Q: The target is a bacterial glycoside hydrolase family 95-like protein, possibly a single domain of it, and the binder is a nanobody.

Target sequence: NMFDLHPPFQIDGNFGATSGITEMLLQSHNGELHILPALPSAWPAGKYQGLRGRGGYTVGATWTSGRATEILVKFDRAGTVRVRNTVFTGTVQVVDAESGAAVTFTKPESDLVSLTGQ

Starting nanobody: EVQLQASGGGLVRPGGSLRLSCAASGFTGKIGEEMWVRQAPGKGLEWVSAIRGRDGRTSYADSVKGRFTISRDNAKNTLYLQMNSLKPEDTAVYYCAKEVIVNPRYIDLYWGQGTQVTVSS

Where do they meet?

A: All structures and outcomes here are computed predictions, not measurements. The site spans a helical surface, including target I11, T18, I21 and T22, and a strand from A45 to R52, preceded by W43 and P44. With the nanobody numbered sequentially, its CDR3 residues I107 and L109 and framework W111 pair with that strand through backbone hydrogen bonds. Its framework V37, L45 and W47 rest against the helical surface.

Q: Does M35->N/N103->W leave binding intact?

A: No, it greatly impairs predicted binding. Binder M35 in CDR1 lies against target I21, while N103 in CDR3 only grazes target I11. The mutant has no reliable pose. A polar asparagine may suit I21 poorly, or tryptophan may crowd the loop, but the effects cannot be separated.

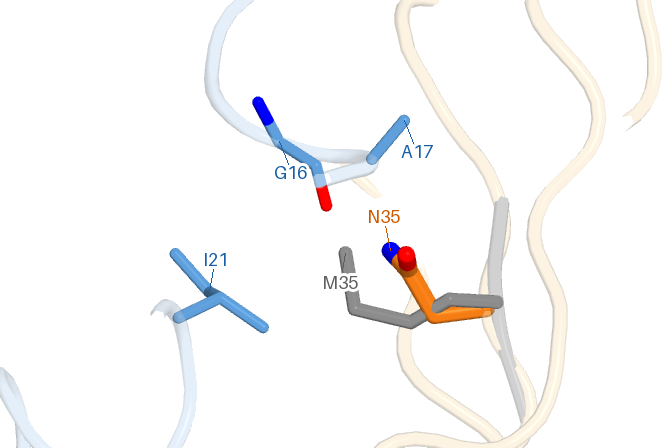
M35->N near target G16, A17 and I21, overlaid on the earlier pose, with the old side chain gray, the new one orange and target residues blue. Only one of the repeated predictions is pictured each time, with dashes for its possible hydrogen bonds; only those that persist from model to model count as bonds in the text.

Q: Is binding stronger or weaker with R105->G?

A: Much weaker, by prediction. In CDR3, binder R105 rests on target P44, and with glycine the complex cannot be modelled with confidence. Glycine removes that packing surface and may loosen the loop just before it pairs with the strand.

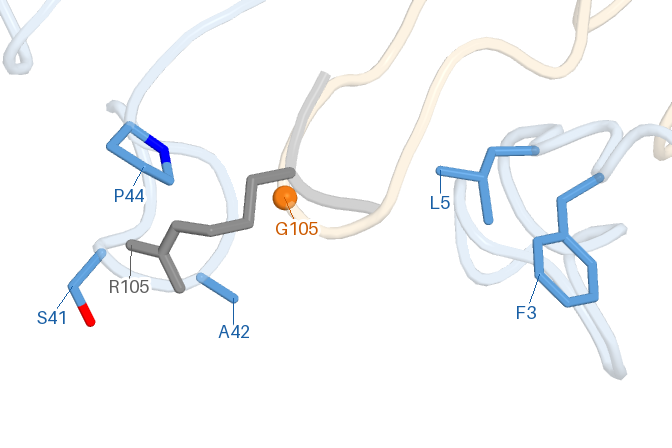
R105->G beside target S41, A42 and P44.

Q: How does D108->R change binding?

A: It is predicted to erode binding severely. Binder D108 in CDR3 forms a salt bridge with target K47. No dependable pose emerges for the mutant, but putting a positive charge beside that lysine is a plausible cause.

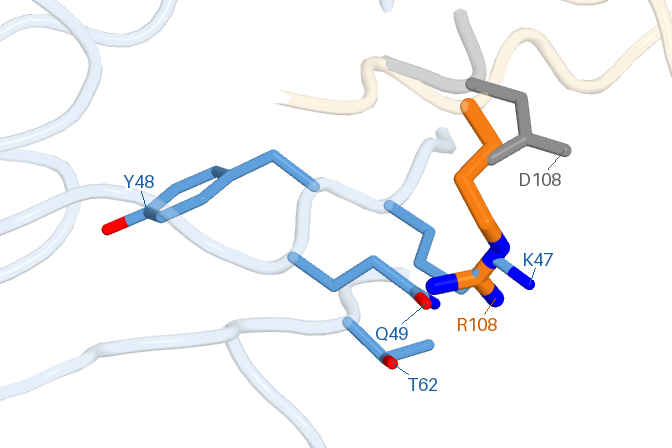
D108->R near target K47 and Q49, overlaid on the earlier pose.

Q: Does R105->Y improve binding, or is it a liability?

A: It's a major predicted liability, and the nanobody's placement becomes uncertain. Aromatic rings often stack well on proline, yet tyrosine apparently cannot replace the flexible, charged arginine against target P44.

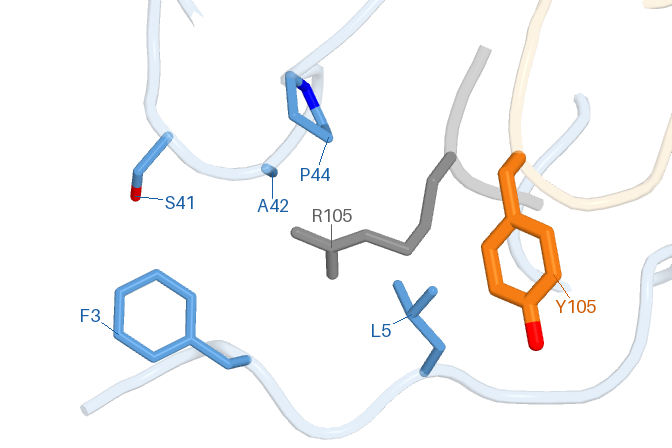
R105->Y near target F3, L5 and P44, overlaid on the earlier pose.

Q: What's the binding outcome of E99->A/R105->K?

A: A predicted reduction, with no trustworthy pose. Binder E99 in CDR3 only brushes target D12 and G13 beforehand. Lysine keeps the positive charge of the arginine on target P44, so charge alone may be insufficient, though the alanine could also be responsible.

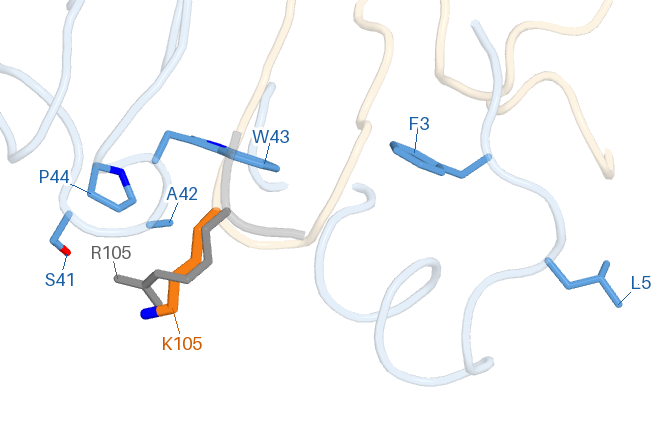
R105->K beside target A42, W43 and P44.

Q: Does P104->Y leave binding intact?

A: No, predicted binding falls sharply. Binder P104 in CDR3 sits against target I11, and the mutant's contacts cannot be assigned. Proline restricts the backbone, so it may hold a turn that tyrosine cannot.

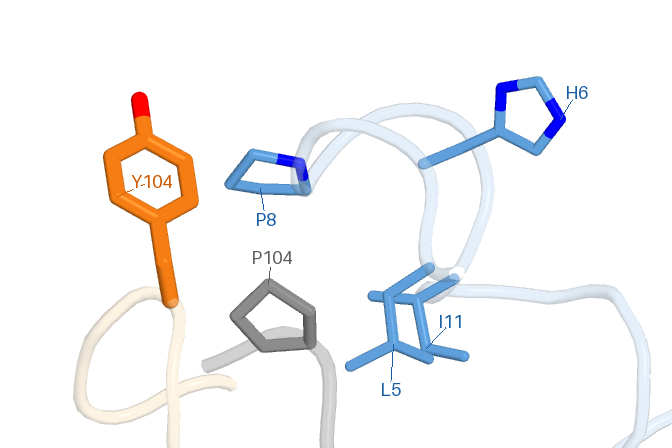
P104->Y near target P8 and I11, overlaid on the earlier pose.

Q: And P104->F: stronger or weaker?

A: Far weaker in the prediction, again without a credible pose. Phenylalanine lacks tyrosine's hydroxyl, so the shared problem near target I11 is more likely ring bulk or the loss of proline's shape.

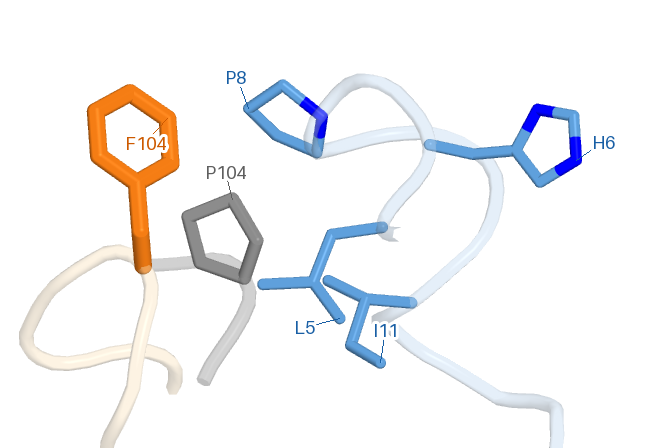
P104->F near target P8 and I11, overlaid on the earlier pose.

Q: What does I101->Y do to binding?

A: It boosts predicted binding, and this mutant becomes the best design so far. Binder I101 in CDR3 touches target D12, whereas tyrosine has no consistent partner. Binder R54 also loses its packing and salt bridge with D12. These contacts do not explain the gain.

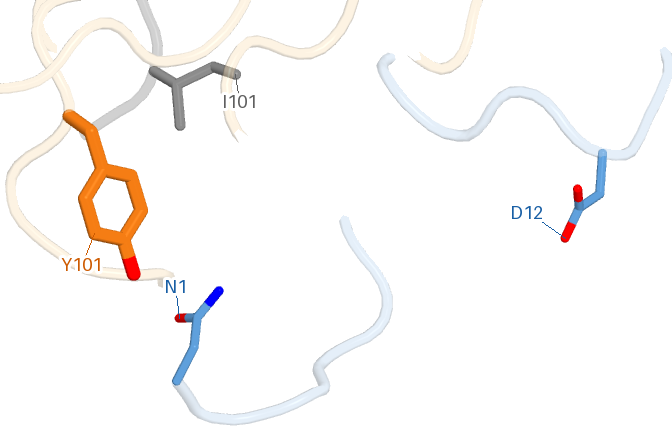
I101->Y near target N1 and D12.

Q: With Y101 carried forward, is R105->G an improvement or a liability?

A: A severe liability in the model. The side chain that lies on target P44 is gone and no convincing pose remains, so Y101 does not make the arginine dispensable.

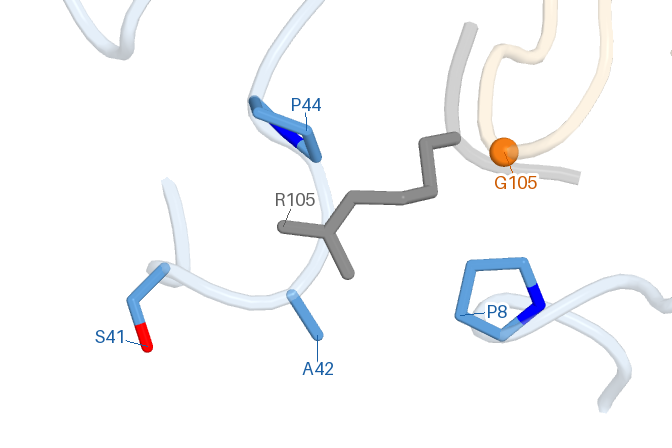
R105->G near target P8, A42 and P44.

Q: What comes of E99->I/R105->N/L109->P?

A: A large drop in predicted binding, with the pose unresolved. Beforehand, binder E99 has no stable contact, R105 meets target P44, and L109 touches target Y48 while its backbone bonds to K47 and Q49. Proline lacks an amide hydrogen and probably disrupts that pairing, but the other edits may share the blame.

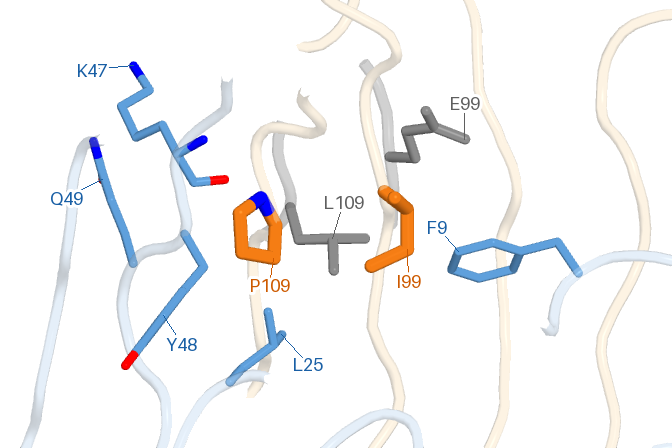
L109->P and E99->I near target L25, K47, Y48 and Q49, overlaid on the earlier pose.

Q: Does E99->F/L109->I leave binding intact?

A: Yes, and predicted binding improves, so both edits join Y101 in the best design so far. Where glutamate has no lasting contact, F99 reaches target T18 and I21. Binder I109 keeps the strand pairing and target Y48, and adds target L25. Together they probably cover this largely nonpolar surface better, though neither is tested alone.

The pose shifts too. Binder E33 gains target T18, Y101 gains target W43, and R105 forms a backbone hydrogen bond with target A45. Binder G42 loses its bond to target R54, and binder W47 leaves T18.

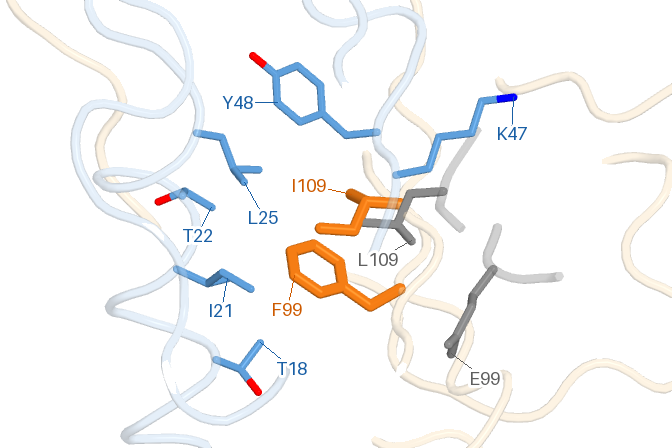
L109->I and E99->F beside target T18, I21, L25 and Y48.

Q: From that design, is binding stronger or weaker with I31->T/R105->G?

A: Weaker, as modelled. Binder position 31 in CDR1 has no regular contact either way. G105 keeps the backbone bond to target A45 but loses P44. In the shifted pose, binder E33 and F99 leave target T18, while binder W47 gains target F15 and D108 gains target K47. The earlier glycine mutants make R105->G the likelier cause.

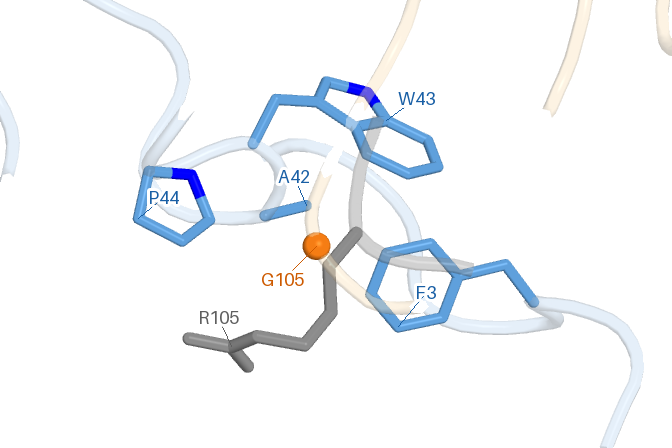
R105->G beside target A42, W43 and P44.

Q: How does F99->I/D108->P affect binding?

A: It badly erodes predicted binding and leaves no reliable pose. Binder F99 covers target T18 and I21, while D108 at this stage only skims target K47 and Q49. Isoleucine may fill less space than the ring, and proline may distort the paired strand. Either could account for the loss.

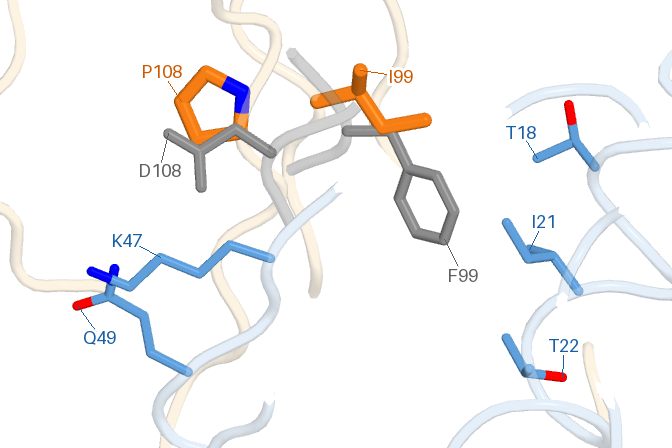
F99->I and D108->P near target T18, I21, K47 and Q49, overlaid on the earlier pose.

Q: Does Y106->I help binding, or is it a liability?

A: It's a predicted liability. Binder Y106 in CDR3 lies across target A45 and G46, but isoleucine reaches only A45. As the pose moves, binder E33 loses target F15 and T18. Binder D108 and Y110 gain target K47, and G42 regains target R54, apparently without making up the difference.

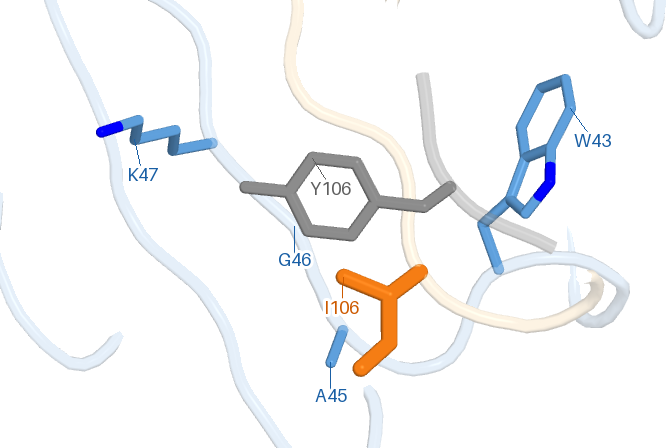
Y106->I beside target A45, G46 and K47.

Q: What's the outcome for P104->W?

A: A steep reduction in predicted binding. Binder P104 now rests on target Q10, whereas tryptophan merely grazes target D4, L5, A42 and W43. Binder E33 and F99 also lose target T18. As with tyrosine and phenylalanine, a large ring seems a poor substitute for compact, rigid proline.

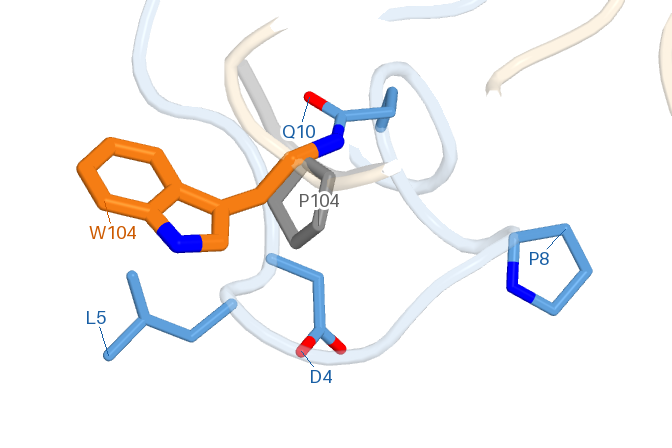
P104->W near target D4, L5, P8 and Q10.

Q: Does binding stay intact with E33->L/R57->S/Y106->T?

A: Yes, it is predicted to improve, and all three edits enter the best design so far. In CDR1, binder E33 touches target F15 and hydrogen-bonds to T18, while leucine instead meets the nonpolar target I11. In CDR2, shortening R57 to serine leaves only a light touch on F15. Binder T106 keeps target A45 but not G46.

The pose adjusts, with binder F99 trading target T18 for W43, binder W47 regaining T18 and D108 settling against target K47. Binder L45 and A50 lose target L51 and F15, respectively. Better hydrophobic matching may explain the gain, but no single edit can take the credit.

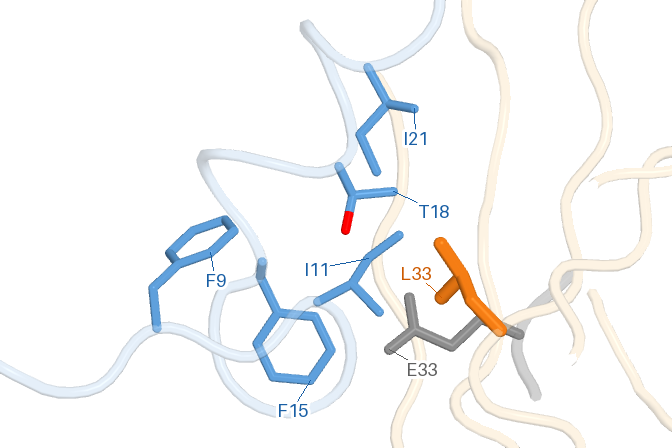
E33->L among target I11, F15 and T18.

Q: Stronger or weaker with F99->L/R105->L/I109->L?

A: Much weaker, by prediction. Binder L99 keeps target W43 but loses I21, and L105 still touches target P44. Binder L109 loses target L25 and its backbone bond to Q49. That glutamine also loses its backbone bond with binder W111 and its contact with Y110. The strand pairing appears to fray, though which edit causes this is unclear.

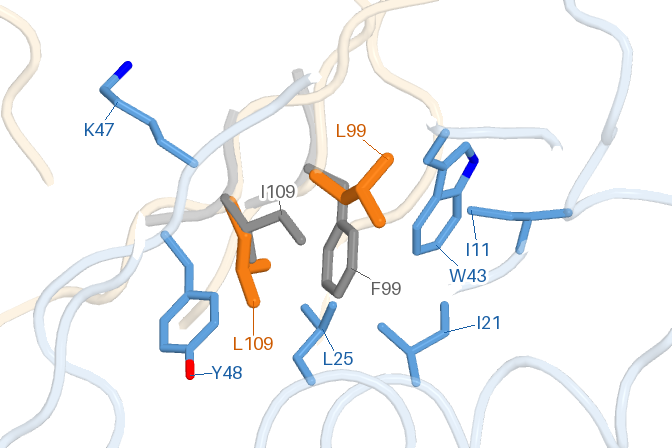
I109->L and F99->L near target I21, L25, W43 and Y48.

Q: Is T106->W an improvement or a liability?

A: A liability for predicted binding. Threonine contacts target A45, while tryptophan adds target G46 and T64, and binder I109 gains target W43. The contacts do not explain the loss, and they show that touching more of the target need not help.

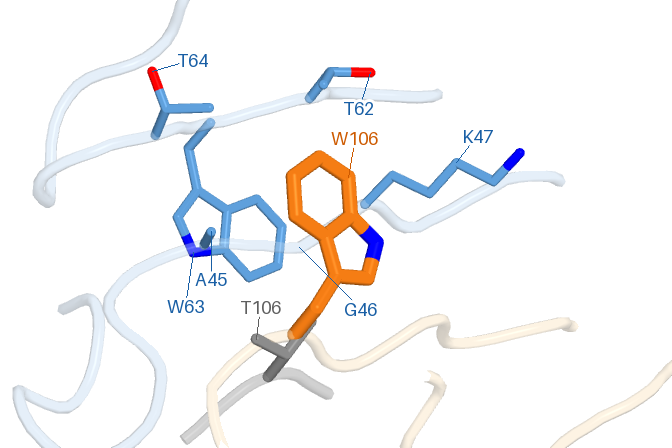
T106->W beside target A45, G46 and T64.

Q: Which design is best overall?

A: The one carrying E33->L/R57->S/E99->F/I101->Y/Y106->T/L109->I. It is predicted to bind far better than the start, with a confidently modelled interface.

Its sequence: EVQLQASGGGLVRPGGSLRLSCAASGFTGKIGLEMWVRQAPGKGLEWVSAIRGRDGSTSYADSVKGRFTISRDNAKNTLYLQMNSLKPEDTAVYYCAKFVYVNPRTIDIYWGQGTQVTVSS

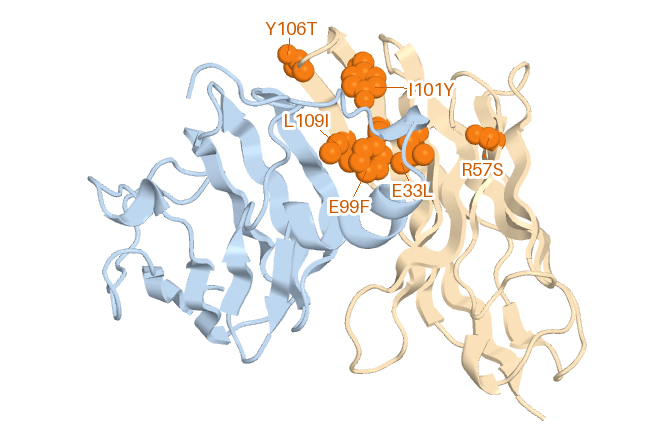
The final complex, with the target pale blue, the binder pale orange and side chains that differ from the start as orange spheres.

Q: What does this target want from a binder?

A: The predictions favor backbone pairing with target A45, K47 and Q49, supported by hydrophobic side chains. Binder I107 lies on target W43 and W63, I109 on target L25 and Y48, and W111 on target T22 and L51. They also favor nonpolar cover nearby, with binder F99 on target I21 and W43 and L33 on target I11, although the evidence for F99, I109 and L33 comes from combined edits. Framework W47 covers target T18 and S19.

Elsewhere in CDR3, the predictions favor proline at 104, arginine at 105 against target P44, and aspartate at 108 beside target K47. Tyrosine beats isoleucine at 101, and threonine beats tryptophan at 106, for reasons the contacts leave open. They argue against aromatic rings at 104, replacing the arginine at 105, a positive charge at 108 and, less directly, prolines within the paired strand.